The target is a histidine-containing phosphotransfer protein from Myrtoideae, possibly a single domain of it: MMDLINSFLRDGDNSMRDLADLLNARNVDFTKVTTAAHLIKGGGNSLGGCRVVAAARALINASFDQDKLRCETSHEWVVNEYYHFRDILRTLYQMERAVINNESRRRG

The starting binder is an antibody Fv with heavy and light variable domains: VH: DVQLQESGPSLVKPSQTLSLTCSVTGDSIRFPILSWIRKFPGNRLEYMGYVDPEDYPYYNPSLKSRISITRDTSKNQYYLDLNSVTTEDTATYYCANFGGKYWGQGTLVTVSA VL: DIVLTQSPATLSVTPGNSVSLSCRASQSVYNNLHWYQQKSHESPRLLIKAASTRMSGIPSRFSGSGSGTDFTLSINSVETEDFGMYFCQQNLRSPSTFGGGTKLEIK

Predicted complex (target, then binder):
Amino acid sequence: MMDLINSFLRDGDNSMRDLADLLNARNVDFTKVTTAAHLIKGGGNSLGGCRVVAAARALINASFDQDKLRCETSHEWVVNEYYHFRDILRTLYQMERAVINNESRRRG
Amino acid sequence: DVQLQESGPSLVKPSQTLSLTCSVTGDSIRFPILSWIRKFPGNRLEYMGYVDPEDYPYYNPSLKSRISITRDTSKNQYYLDLNSVTTEDTATYYCANFGGKYWGQGTLVTVSA
Amino acid sequence: DIVLTQSPATLSVTPGNSVSLSCRASQSVYNNLHWYQQKSHESPRLLIKAASTRMSGIPSRFSGSGSGTDFTLSINSVETEDFGMYFCQQNLRSPSTFGGGTKLEIK
Repeated sequence: MMDLINSFLRDGDNSMRDLADLLNARNVDFTKVTTAAHLIKGGGNSLGGCRVVAAARALINASFDQDKLRCETSHEWVVNEYYHFRDILRTLYQMERAVINNESRRRG
Repeated sequence: DVQLQESGPSLVKPSQTLSLTCSVTGDSIRFPILSWIRKFPGNRLEYMGYVDPEDYPYYNPSLKSRISITRDTSKNQYYLDLNSVTTEDTATYYCANFGGKYWGQGTLVTVSA
Repeated sequence: DIVLTQSPATLSVTPGNSVSLSCRASQSVYNNLHWYQQKSHESPRLLIKAASTRMSGIPSRFSGSGSGTDFTLSINSVETEDFGMYFCQQNLRSPSTFGGGTKLEIK
């Protein structure tokens, strides 16, 4: 569980930077937009982030249609849902760390 | 060009339902999330809520039992219903996309006997 | 609800001078803090998204900074068209909330 959270947060943070750069480019590389959005969707599915998955799906569909305006508006939703989900996951990670540390102290 | 436009009555009586429409120029799929926001006299902004692409509502708790936000993608329209209005619901009502880059022009709704 | 406290409520400035507007959140919103300008009889205009990203078409004299709970909108060399209301918004935690606004007016 913690390994999945750490991997998702790393990939998600990178995808947020990549998406911002990709969508600000003069010529949008929709293949790369789709790839970045799929990383978010896949990680969201694995960790139960239904809202971030819905947002990522909207961005993937917009990118498939090569609709820049729709990519822009879907991306804004992805960003907000990702950071909301990221906050939840960081809280769960800290709680899991505290449990592990307390168990180690009791054994030690 | 105008991408979003609010329409509806400018005057509503207390206890009635305020009903507004936001029309999207072109295909509403371009705005997967459309939000309703209002500005009270005195320049206070309140985020009212939205409905997501799966029609799940996200309402401001201050409005929870009185608000309904719906959409009709075949008409490229989003709707706001606010029940049981009082004079305190007098405001300029806006629709905007989720990220806040695109706003309608706003429509002033006065609640008065 | 996350409360956004903007200060000052009114800021009087002579054109050509620089100003800073403050927005403080009651709990961390990370960088999910957006700045809007609203002039009389106009819709809000998004200036800065995500604390520091200036929107296309916004003059370079506008800049945003901060993260977590403390955010600043800076206007370098205020021009006469900059007078009006300024709002911050967080859209991270439901419900989304706005600050109470800062009125920028001519001194």

The site is largely helical. At the start, the heavy chain covers target Leu69, Arg70, Thr73 and Trp77 and reaches the acidic Glu72 and Glu76, while the light chain meets target Tyr83, His84 and Asp87. Binder residues are labelled heavy or light, and numbering runs sequentially along each chain, without an antibody numbering scheme. All structures and binding effects here are computed, not measured in a laboratory.

The first round changes light Asn91 to His in CDR-L3. The predicted verdict is destabilizing for binding relative to the parent, meaning the best design so far. Light Asn91 only grazes target Asn80. The histidine makes a backbone hydrogen bond to it, and light Tyr30 gains packing against target Tyr83. These gains do not explain the setback, and the parent stays.

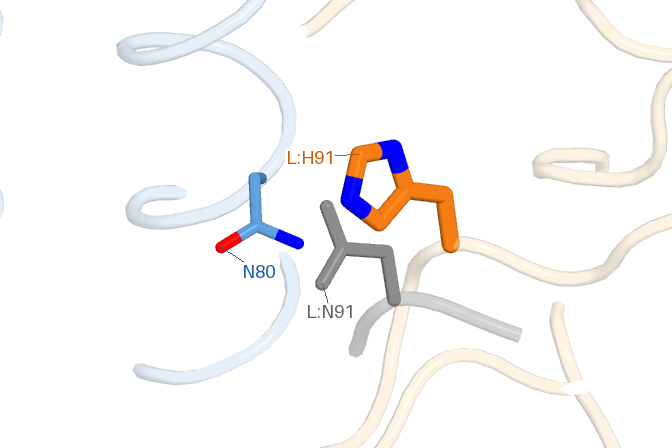
Light Asn91 to His is shown near target Asn80, with the old side chain gray, the new one orange and the target's residues blue. In every panel, a dashed line is a polar contact in that particular model; some don't hold up in repeat predictions, and the text doesn't count them.

The second round pairs heavy Arg30 to Met in CDR-H1 with heavy Tyr50 to Phe in CDR-H2. Under these replacements, predicted affinity goes down sharply. In the parent, heavy Arg30 rests against target Leu69 and Arg70 and makes a backbone hydrogen bond to target Thr73, while heavy Tyr50 has no consistent partner. The variant cannot be placed reliably and is dropped. Disturbing the arginine's contacts is a plausible cause, but either replacement could be responsible.

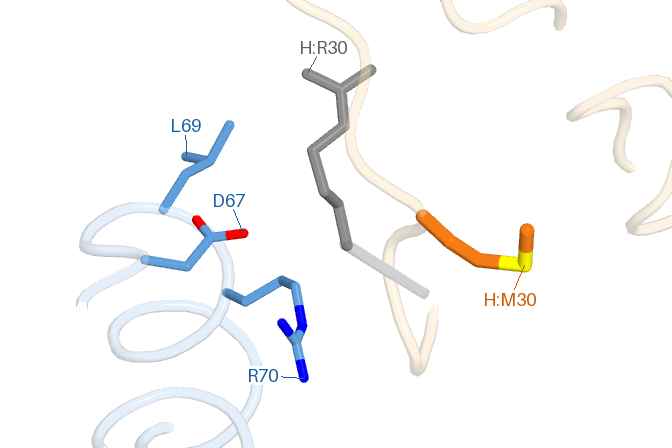
Heavy Arg30 to Met is shown with target Asp67, Leu69 and Arg70.

The third round changes heavy Tyr58 to Leu in CDR-H2 and heavy Lys101 to Thr in CDR-H3. In the model, this variant looks like a far worse binder than the parent. The tyrosine packs against and hydrogen bonds to target Arg51, and the lysine forms a salt bridge with target Glu72. No dependable pose emerges, but leucine lacks the hydroxyl and threonine the charge, so lost polar contacts may contribute. Neither is kept.

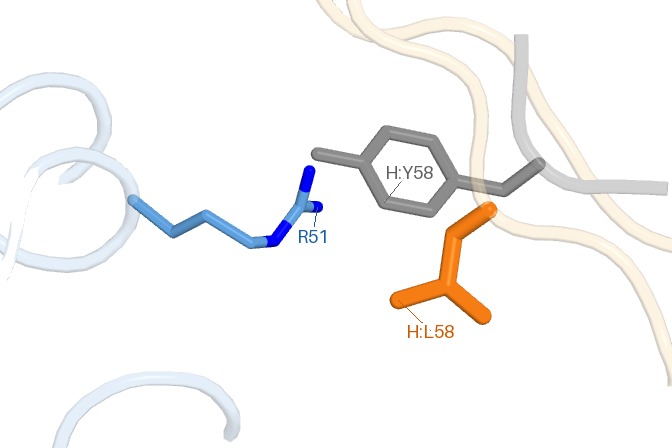
Heavy Tyr58 to Leu is shown beside target Arg51.

The fourth round introduces light Asn32 to Arg and light His34 to Phe, both in CDR-L1. Once they are in, the Fv is predicted to become a tighter binder. Neither original residue engages the target steadily, nor does the phenylalanine. The arginine, however, lies against target Val79 and Tyr83. Its long side chain may span a gap that asparagine cannot, although an indirect contribution from light Phe34 remains possible. Both pass into the new parent.

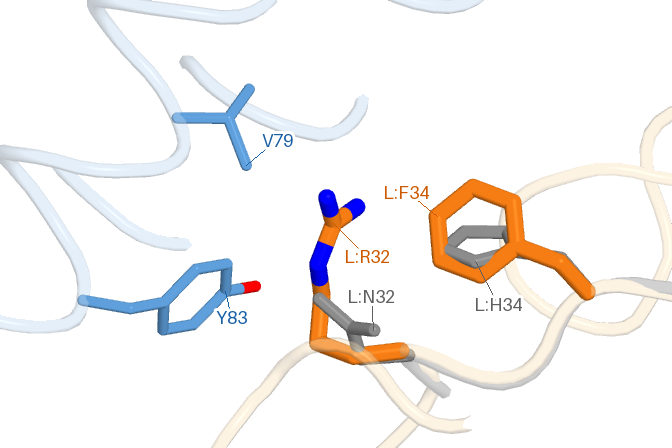
Light Asn32 to Arg and light His34 to Phe are shown with target Val79 and Tyr83, the old binder laid onto the new pose.

The fifth round changes light Asn91 to Arg. The computed verdict is stabilizing for binding. In this parent the asparagine has no lasting contact, whereas arginine forms a salt bridge with target Glu76. The bridge from heavy Lys101 to target Glu72 disappears, apparently an affordable trade. Arginine is longer than the histidine tried earlier and more reliably charged, which may explain their different results. It is carried forward.

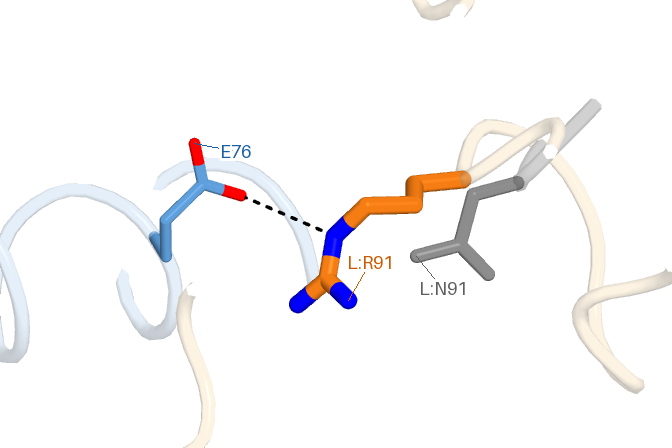
Light Asn91 to Arg is shown with target Glu76.

The sixth round combines heavy Phe31 to Tyr in CDR-H1 with heavy Gly99 to Met in CDR-H3. Under this pair, modelled affinity goes up. Heavy position 31 remains peripheral, brushing target Leu69 before, and both Leu69 and Thr73 afterward. Methionine packs against target Glu76, which glycine hardly reaches. Elsewhere, heavy Tyr50 gains a hydrogen bond to target Glu81, and heavy Asp52 no longer sits close to that like charge. Filling space and adjusting the fit may both help, though neither replacement is tested alone. Both join the parent.

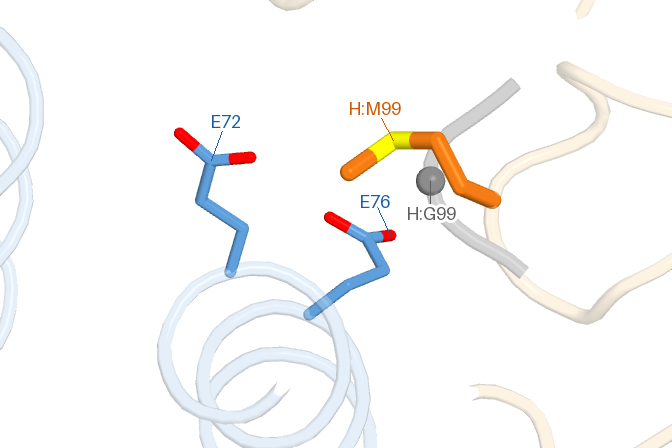
Heavy Gly99 to Met is shown with target Glu72 and Glu76.

The seventh round changes heavy Tyr50 to Val and, in CDR-H3, heavy Phe98 to Trp. The modelled variant looks like a worse binder than the parent. Valine gives up the tyrosine's hydrogen bonds to target Asn80 and Glu81. Tryptophan retains the phenylalanine's packing with target Glu76 and Trp77 but loses Asn80. The pose shifts: heavy Asp52 and heavy Glu54 gain contacts with target Trp77, but the former approaches the like-charged target Glu81, and heavy Arg30 lets go of target Asp67 and Arg70. The losses seem to outweigh the gains, and the parent stands.

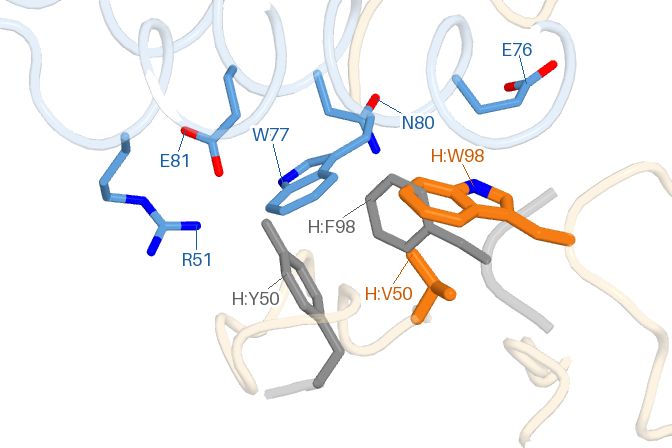
Heavy Phe98 to Trp and heavy Tyr50 to Val are shown with target Arg51, Glu76, Trp77, Asn80 and Glu81.

The eighth round changes light Arg32 to Lys. With lysine in place, the Fv is predicted to become a much weaker binder. By now the arginine both bridges to target Glu76 and lies against target Val79 and Tyr83, while the lysine variant finds no trustworthy pose. Since charge is conserved, arginine's reach and flat guanidinium group probably matter. The parent keeps its arginine.

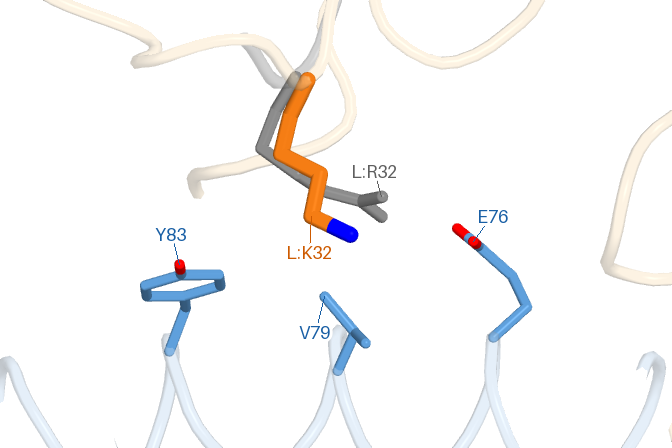
Light Arg32 to Lys is shown with target Glu76, Val79 and Tyr83, the variant laid onto the parent's pose.

The ninth round changes heavy Asp52 to Trp in CDR-H2. The predicted effect is destabilizing for binding. Both side chains pack against target Trp77, but only aspartate forms a salt bridge with target Arg51. Heavy Glu54 also loses its bridge to target Arg57, while heavy Tyr56 gains packing with target Ala54. Added bulk seems a poor substitute for charge pairing on this basic patch, and the replacement is dropped.

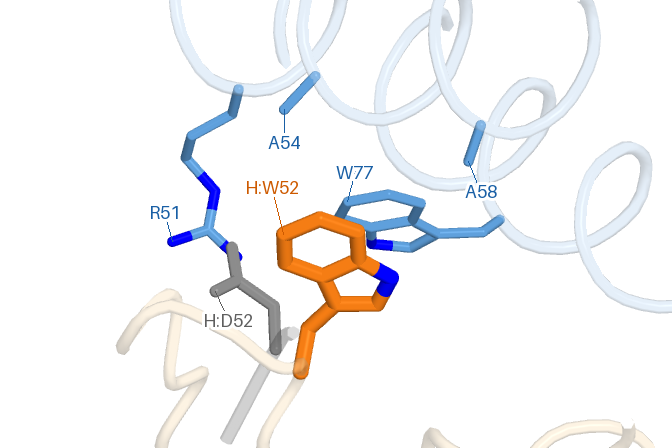
Heavy Asp52 to Trp is shown with target Arg51, Ala54, Ala58 and Trp77.

The tenth round pairs heavy Tyr58 to Phe with light Arg93 to Ser in CDR-L3. Under these replacements, predicted affinity holds about steady. Either ring at heavy position 58 only skims target Arg51. Serine trades the arginine's salt bridge with target Asp87 for a faint contact, suggesting that this bridge is worth little, unless the other replacement compensates. The parent is unchanged.

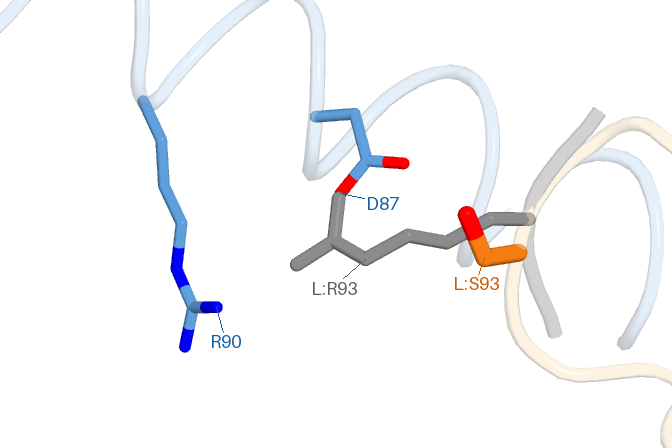
Light Arg93 to Ser is shown with target Asp87 and Arg90.

The eleventh round changes heavy Tyr56 to Leu in CDR-H2 and light Arg93 to His. By prediction, this variant looks like a better binder than the parent. Leucine packs against target Arg51 as tyrosine does. Histidine gives up the bridge to target Asp87 and scarcely reaches it, while heavy Asp52 again comes near target Glu81. The contacts do not account for the improvement, and neither replacement can be credited alone. Both are carried forward.

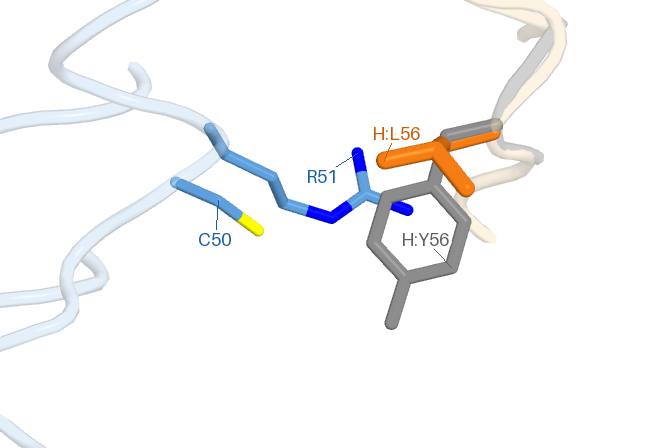
Heavy Tyr56 to Leu is shown with target Cys50 and Arg51.

The twelfth round introduces light Leu92 to Glu and light Ser94 to Thr in CDR-L3. Once they are in, the Fv is expected to become a far weaker binder. Glutamate preserves the leucine's packing with target Tyr83 and adds a salt bridge to target Arg86. Threonine packs against and hydrogen bonds to target His84, which serine only grazes. However, light Tyr30 loses target Tyr83, and heavy Asp52 loses its bridge to target Arg51, though it also escapes target Glu81. Those lost contacts, or the cost of stripping water from glutamate, may outweigh the local gains. The pair is discarded.

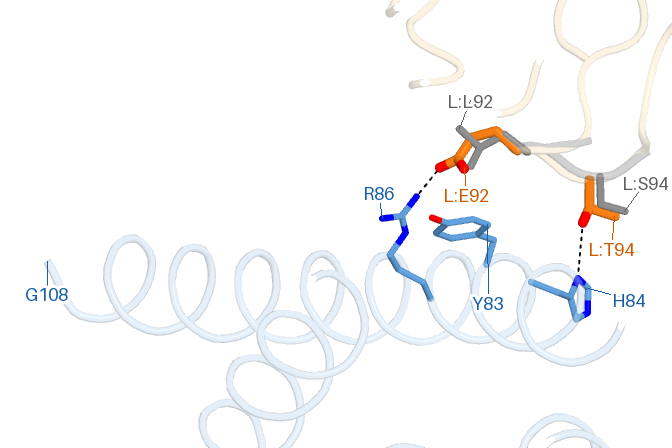
Light Leu92 to Glu and light Ser94 to Thr are shown with target Tyr83, His84, Arg86 and Gly108.

The thirteenth round changes heavy Tyr50 to Arg and heavy Leu56 to Val. The computed verdict is destabilizing for binding. Arginine exchanges hydrogen bonds to target Asn80 and Glu81 for a salt bridge with the latter, but brings positive charge near target Arg51. The shorter valine hardly reaches that same target arginine, against which leucine packs, and heavy Glu54 loses target Ala54. Repulsion and looser packing could both contribute. The parent is retained.

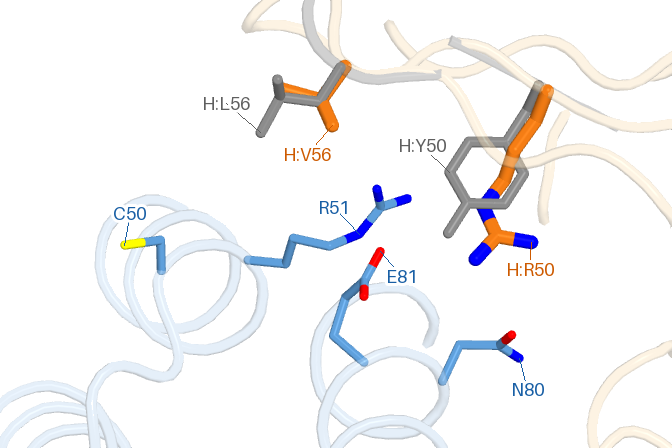
Heavy Tyr50 to Arg and heavy Leu56 to Val are shown with target Cys50, Arg51, Asn80 and Glu81.

The fourteenth round pairs heavy Tyr50 to Thr with light His93 to Asp. Under this pair, predicted affinity falls steeply. Threonine loses the hydrogen bonds to target Asn80 and Glu81, and aspartate turns a marginal contact with target Asp87 into a meeting of negative charges. Either could be costly, and new packing between light Phe34 and target Glu76 evidently does not compensate. Neither replacement is kept.

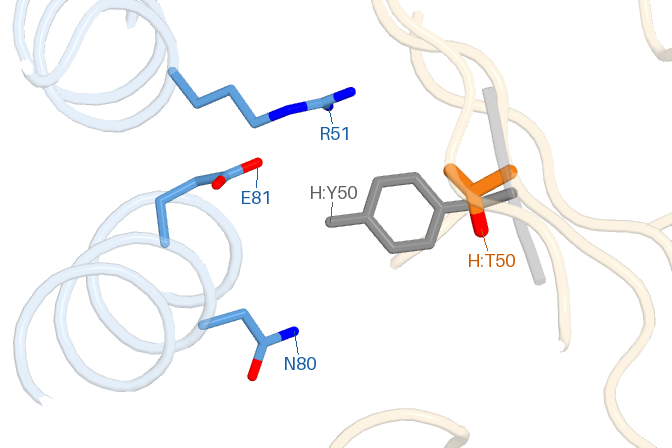
Heavy Tyr50 to Thr is shown with target Arg51, Asn80 and Glu81.

The fifteenth round changes heavy Leu56 to Tyr and heavy Phe98 to Tyr. In the model, the variant looks like a much worse binder than the parent. Heavy position 56 packs against target Arg51 either way. Heavy Tyr98 keeps target Glu76 and Trp77, but hydrogen bonds to target Asn80 instead of packing against it. Heavy Met99 gains target Glu72 and heavy Asp52 clears target Glu81, while heavy Arg30 loses its contacts with target Arg70 and Thr73. That loosening may matter, but does not clearly explain so large a drop. The parent stays.

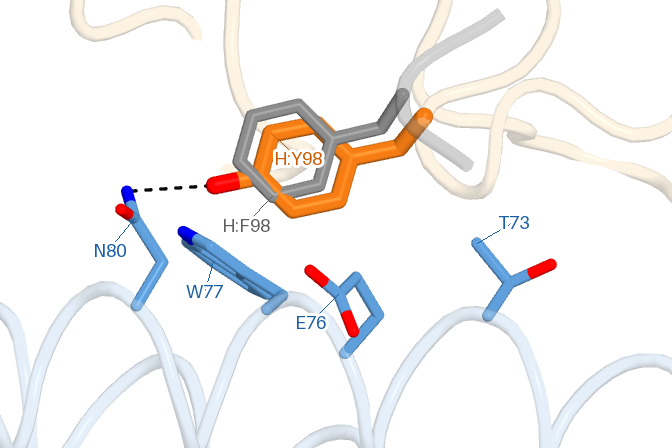
Heavy Phe98 to Tyr is shown with target Thr73, Glu76, Trp77 and Asn80.

The best design overall is the parent established in the eleventh round: VH: DVQLQESGPSLVKPSQTLSLTCSVTGDSIRYPILSWIRKFPGNRLEYMGYVDPEDLPYYNPSLKSRISITRDTSKNQYYLDLNSVTTEDTATYYCANFMGKYWGQGTLVTVSA VL: DIVLTQSPATLSVTPGNSVSLSCRASQSVYNRLFWYQQKSHESPRLLIKAASTRMSGIPSRFSGSGSGTDFTLSINSVETEDFGMYFCQQRLHSPSTFGGGTKLEIK

It carries heavy Tyr31, Leu56 and Met99 together with light Arg32, Phe34, Arg91 and His93. It is predicted to bind far better than the starting Fv, and its interface is modelled with confidence.

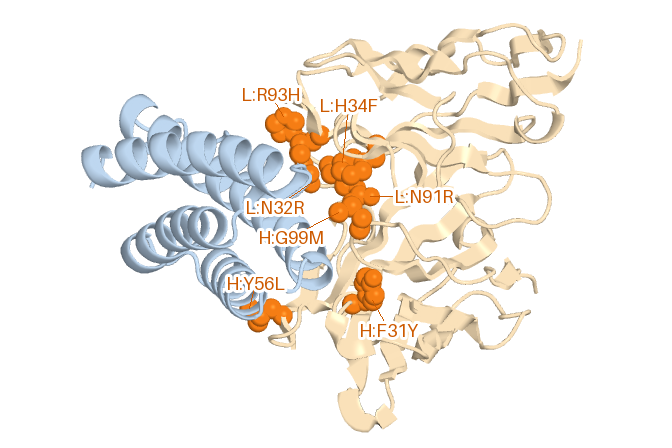
The whole final complex is shown with the target pale blue, the binder pale orange and the side chains that differ from the start as orange spheres.

Against this target, the predictions favor surrounding target Glu76 with positive charge and packing. Light Arg32 and Arg91 supply salt bridges, while heavy Phe98 and Met99 supply nonpolar surface. The arginines have the clearest support, since single replacements show that lysine falls short at light position 32, as do asparagine and histidine at light position 91. Nearby, light Tyr30, Arg32 and Leu92 gather around target Tyr83, and heavy Ile33, Pro53 and Phe98 cover target Trp77.

The predictions also favor acidic heavy Asp52 and Glu54 opposite target Arg51 and Arg57. On the less direct evidence of paired replacements, they favor heavy Arg30 reaching target Asp67 and its neighbors, heavy Tyr50 hydrogen bonding to target Asn80 and Glu81, and heavy Leu56 against target Arg51. A salt bridge to target Asp87 appears dispensable. They argue against tryptophan at heavy position 52 and, more tentatively, against replacing heavy Tyr50, enlarging heavy Phe98, or placing acids at light positions 92 and 93. Several variants that add a contact still lose predicted affinity, so each local gain has to be weighed against what changes across the rest of the interface.